The surface this nanobody covers is a patch of strands and loops beside the C-terminal helix of its target, a YdhG-like domain-containing protein from Alphaproteobacteria. All the structures here are models, and every effect on binding is computed from them, not measured.

Target: MSNDIAKFCTMVEDRFTPTIKALANIILQNDAAAIRSIGKMMSSDALLYCQQDIMKYAITCHAKHISLHLMPIYCYADIHTKYKNLIKAGKFQKGCINFSNLDDIPLMEIGQMIVECAAKPYPTQYQLDRLLK

Starting nanobody: QVQLVESGGGLVQAGGSLRLSCAASGSDQRFKSMGWYRQAPGKQREVVATSINERYIKYADSVKGRFTISRDNDKNTVDLQMNNLKPEDTADYYCRALLSYFEGDDIDYWGQGTQVTVSS

Numbering runs sequentially along each chain, not by an antibody scheme. Each variant is built on the best binder so far, the working design.

We begin with R30->K + S33->N + R55->K. In CDR1, R30 forms a salt bridge with target D53 and S33 hydrogen-bonds to the backbone of target L131; in CDR2, R55 grazes target Q52. If tested, this variant should come out behind the working design. It has no reliable pose, so contacts cannot explain the loss.

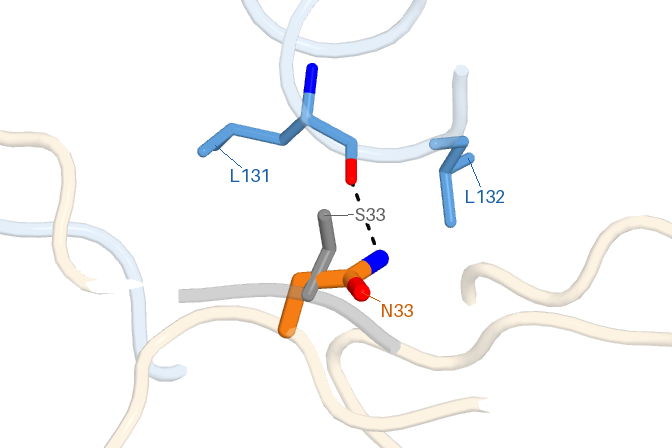
S33->N beside target L131 and L132, with the old side chain gray, the new one orange and the target's residues blue. Dashes in these pictures mark polar contacts in a single prediction; only those that persist from model to model count as bonds in the text.

I52->T + Y56->N alters CDR2, where I52 rests on target I54, L131 and L132, and Y56 hydrogen-bonds to target Q52 while covering I54, P123 and L128. Compared with the working design, the variant shows a large loss of predicted affinity. Its pose is uncertain, but small polar side chains probably cover this greasy patch poorly.

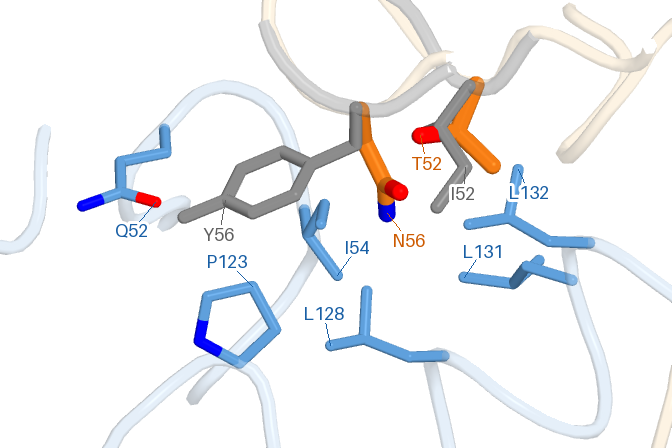
I52->T + Y56->N laid onto the earlier pose, near target Q52, I54, L128 and L132.

With Q29->E + R30->G + Y56->T, which replaces the partners of the target's M42 backbone, D53 and the patch around I54, the binder is predicted to bind far less tightly. No convincing pose emerges. Losing Y56 is again a suspect, though it is not isolated.

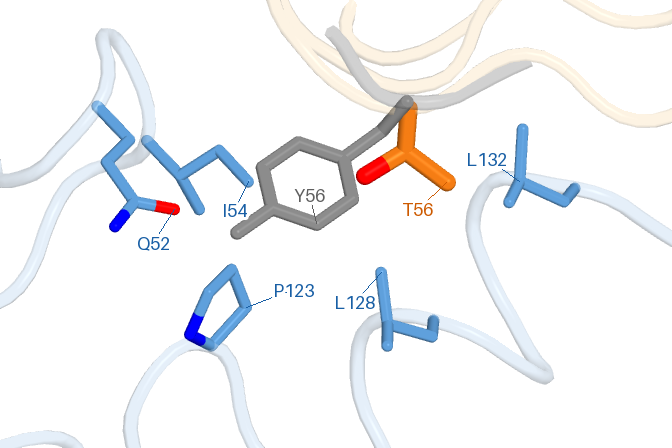
Y56->T laid onto the earlier pose, near target Q52, I54, P123 and L128.

In N53->R + K58->M, the old asparagine bonds to the backbone of target Q52 and the lysine leans on target L132. Carrying both replacements, the binder forms a modelled interaction much weaker than the working design's. It cannot be placed confidently, leaving the cause open.

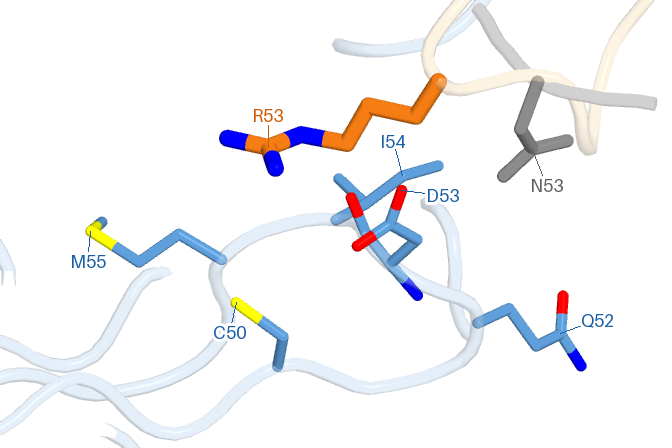
N53->R laid onto the earlier pose, near target Q52, D53 and I54.

D28->T + Q29->F + K32->Q reworks CDR1, where D28 has no lasting contact, Q29 bonds to the backbone of target M42 and K32 brushes target L131. The predicted binding outlook is positive, and this becomes the working design. F29 now lies against target K40 and Q32 against target L131, while S100 gains a hydrogen bond to target R130. Better packing may explain the gain, but no single replacement can take the credit.

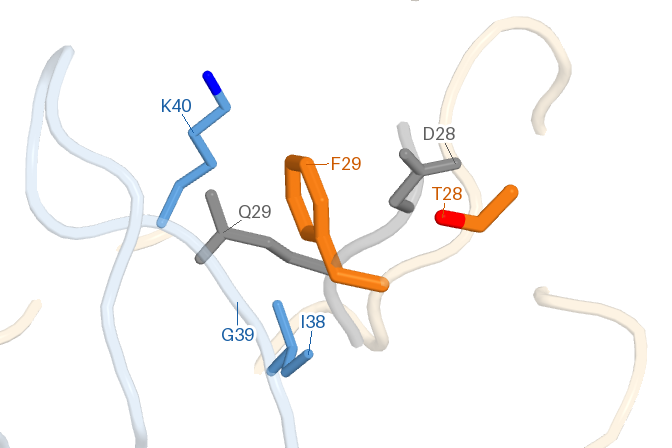
D28->T + Q29->F near target I38, G39 and K40, with the old binder laid onto the new pose.

E54->D + Y101->N changes a CDR2 residue with no steady partner and a CDR3 tyrosine that now touches target K40, M41, L48 and M55. The pair is predicted to come out ahead, and both are kept. N101 meets target M42, F29 extends to target M42 and S43, and Q32 reaches target M55. Removing the bulky ring may let CDR1 settle closer.

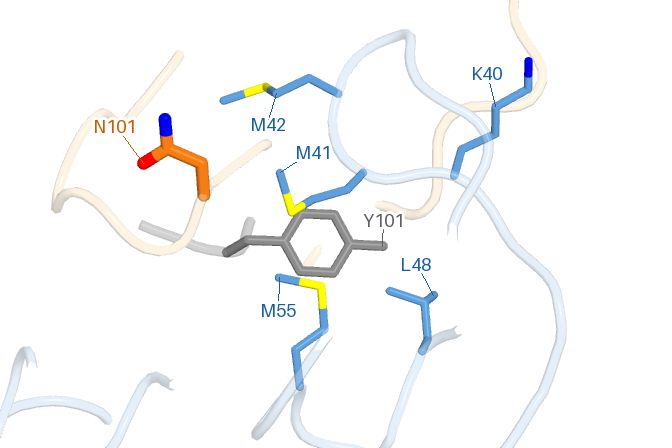
Y101->N among target K40, M41, M42, L48 and M55.

E103->D shortens a CDR3 glutamate that hydrogen-bonds to the target backbone at K94, G95 and C96. Against the working design, computed affinity drops. D103 only skims target Y74 and G95; the charge is the same, so reach seems to matter.

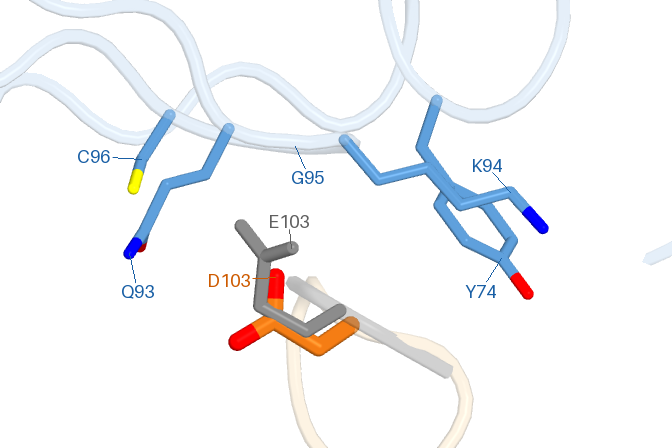
E103->D beside target Y74 and Q93 to C96.

With N101->I, replacing the asparagine that touches target M42, the modelled binder appears to bind far less tightly. I101 lies instead on target Q127, R130 and L131, and both R55 and Y56 lose packing against target Q52. The isoleucine may draw CDR3 toward the helix at the expense of the fit elsewhere.

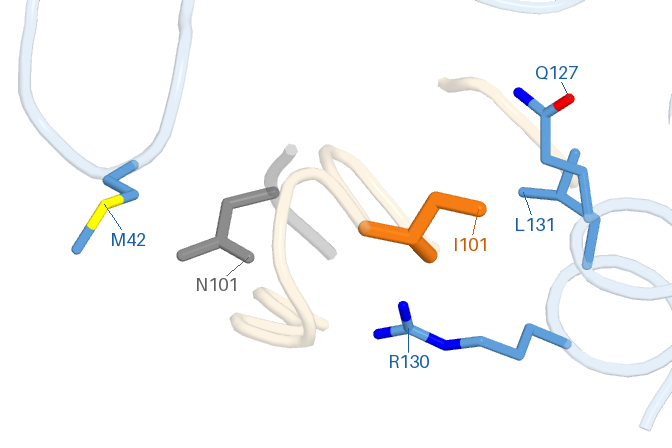
N101->I with target M42, Q127, R130 and L131.

Carrying N101->S at that same contact with target M42, the binder forms a predicted interaction weaker than the working design's. S101 finds no stable partner, and the CDR1 contacts with target S43 and M55 disappear. Being small and polar is apparently not enough here.

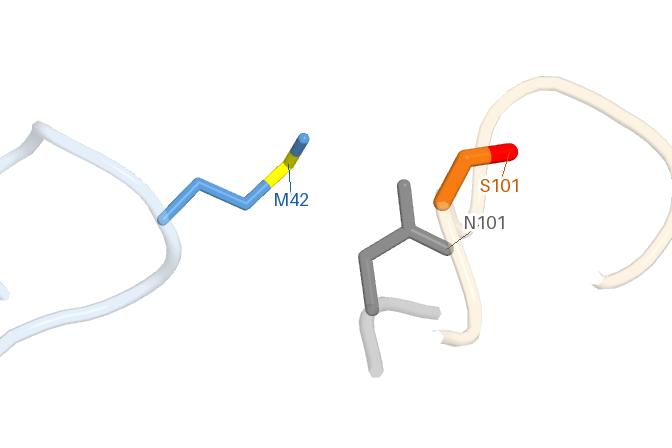
N101->S beside target M42.

For L99->Y, at a CDR3 leucine that also rests on target M42, the computed outlook is favorable, and the tyrosine joins the working design. Y99 keeps that packing and adds a hydrogen bond to the same residue's backbone, which a leucine side chain cannot make and which probably helps. T28 gains target K40 and framework N73 bonds to target D53, although N101 and I107 let go of target M42.

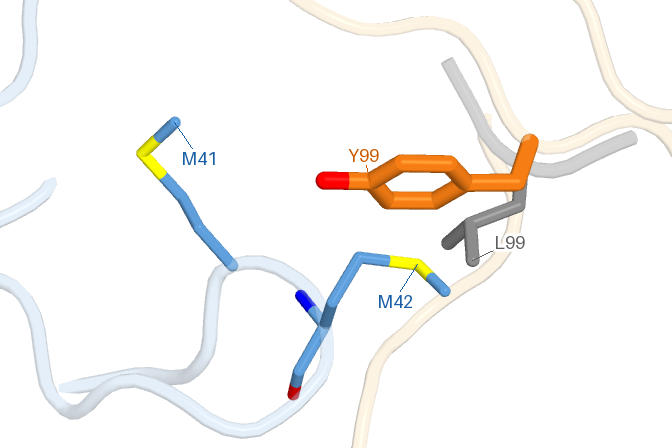
L99->Y beside target M41 and M42.

S33->H + L98->N changes two neighbors of target L131: S33 bonds to its backbone and L98 sits against it. If tested, the variant should fall far behind the working design. H33 bonds instead to the backbone of target Q127 and presses on R130 and L131, while N98 hardly reaches target R130. Added bulk, lost hydrophobic contact or both could spoil the fit to the helix.

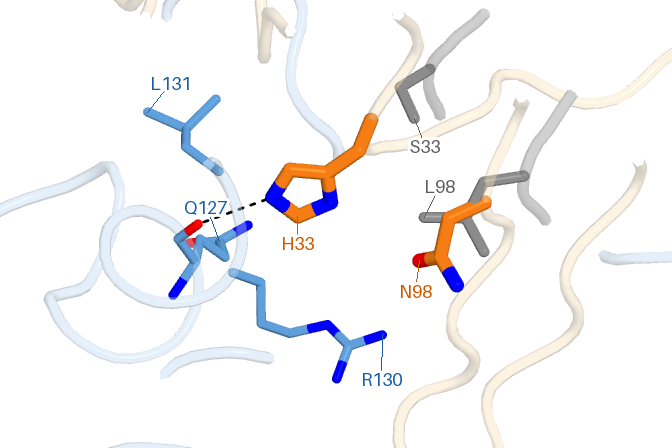
S33->H + L98->N against target Q127, R130 and L131.

In T28->S + F102->L + D106->E, T28 touches target K40, D106 pairs with target R130, and F102 fills a pocket lined by target M41, M55 to A58 and H69 to M71. Relative to the working design, predicted affinity falls sharply. S28 barely meets the target, E106 keeps the salt bridge, and L102 stays in the pocket but loses target L70. Leucine may underfill it, though the other replacements could contribute.

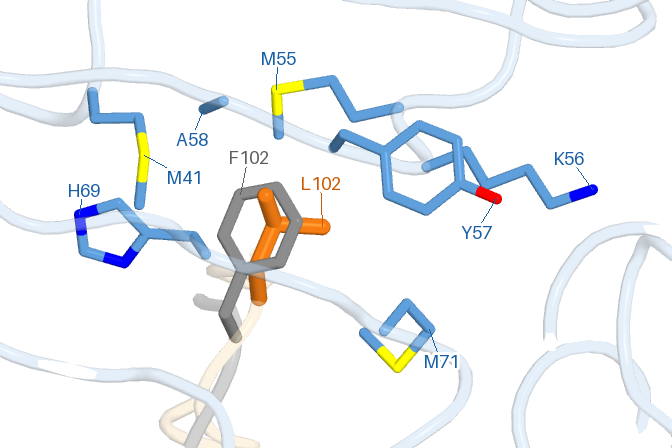
F102->L among target M41, M55, Y57, H69 and M71.

With Y56->I + L98->D, replacing the ring over target Q52, I54, P123 and L128 and the leucine on target L131, the binder is expected to bind much less tightly. I56 reaches only target P123 and L132. D98 stays against target L131 and gains a salt bridge to R130, which apparently cannot make up for the ring and the leucine.

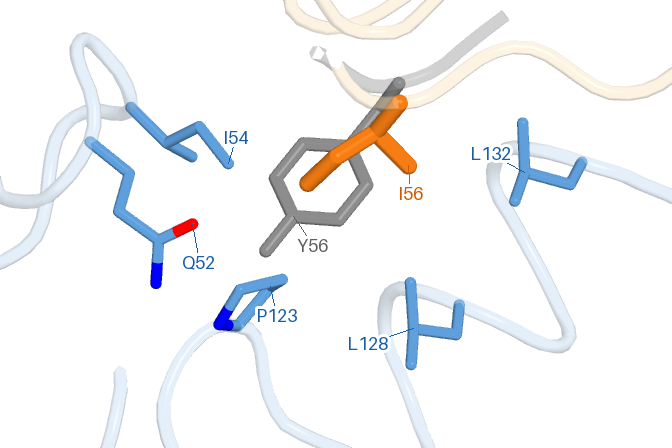
Y56->I near target Q52, I54, P123, L128 and L132.

R96->M removes a CDR3 arginine bonded to the backbone of the target's terminal K133. Carrying it, the binder makes a weaker predicted interaction than the working design. M96 has no steady contact, and although D108 gains a salt bridge to target K133, Y99 and E103 lose bonds to target M42 and C96 respectively. The arginine may help position the whole loop.

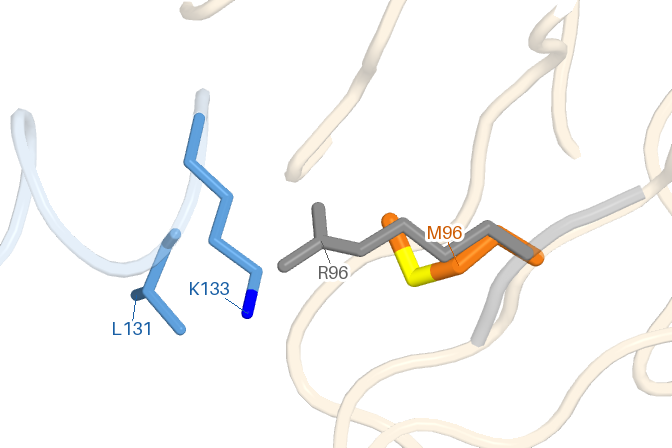
R96->M near target L131 and K133.

For E103->P, at the glutamate holding the target backbone from K94 to C96, the predicted outlook is strongly negative. P103 lies instead against target M71, Y74, Y126 and R130, while T28 and F29 come away from target K40. Proline cannot supply the glutamate's hydrogen bonds and probably reshapes CDR3.

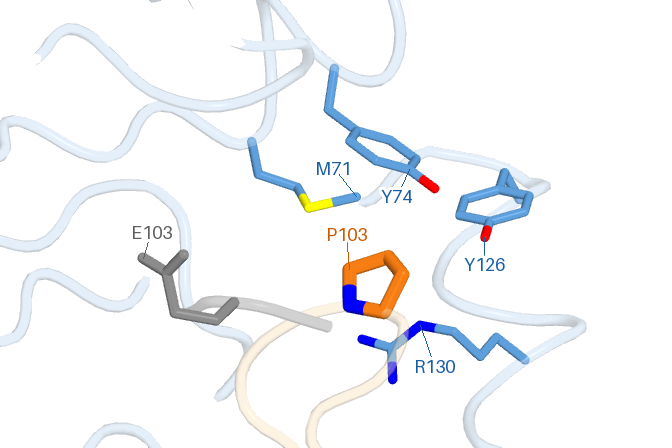
E103->P near target M71, Y74, Y126 and R130, with the old binder laid onto the new pose.

E103->T + D106->Q neutralizes that same glutamate and the aspartate paired with target R130. In a test, it is expected to trail the working design. T103 touches target K94 and bonds through its own backbone to target Y74, while Q106 bonds to the backbone of target R130. These seem poor substitutes for the carboxylate contacts, though the two effects cannot be separated.

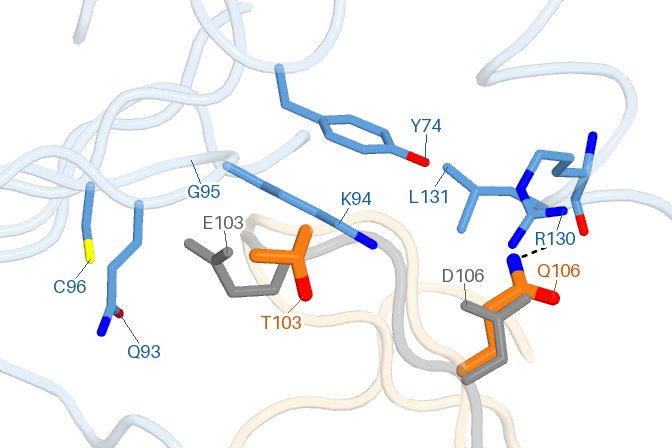
E103->T + D106->Q near target Y74, K94, G95, C96 and R130.

The best design overall carries D28->T + Q29->F + K32->Q + E54->D + L99->Y + Y101->N. Its interface is modelled with confidence, and it is predicted to bind far better than the starting nanobody.

Final design: QVQLVESGGGLVQAGGSLRLSCAASGSTFRFQSMGWYRQAPGKQREVVATSINDRYIKYADSVKGRFTISRDNDKNTVDLQMNNLKPEDTADYYCRALYSNFEGDDIDYWGQGTQVTVSS

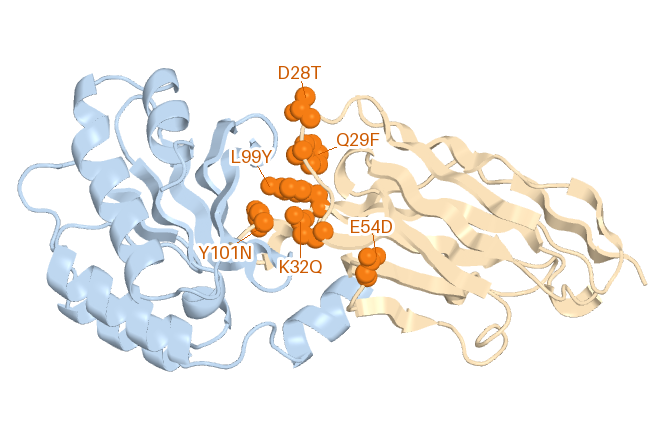
The final complex, with the target pale blue, the binder pale orange and the side chains that differ from the start as orange spheres.

Against this target, the predictions favor hydrophobic cover with well-placed polar contacts. On the binder, that means I52, an aromatic Y56 and L98 over target I54 and the C-terminal helix, F102 in the pocket by target M55 and M71, and rings at 29 and 99 around target K40 and M42. They favor a full-length glutamate at binder position 103 for the target backbone at K94 to C96, R96 for target K133, and asparagine over isoleucine or serine at binder position 101. They also favor keeping S33 small beside target L131, R30 paired with target D53, and D106 with target R130. The evidence is cleanest at binder positions 96, 99, 101 and 103, each changed alone; the rest is inferred from combined replacements. What they disfavor is trimming the rings at 56 and 102, putting polar residues at 52 or 98, and shortening or stiffening the binder's E103, even when new contacts appear in exchange.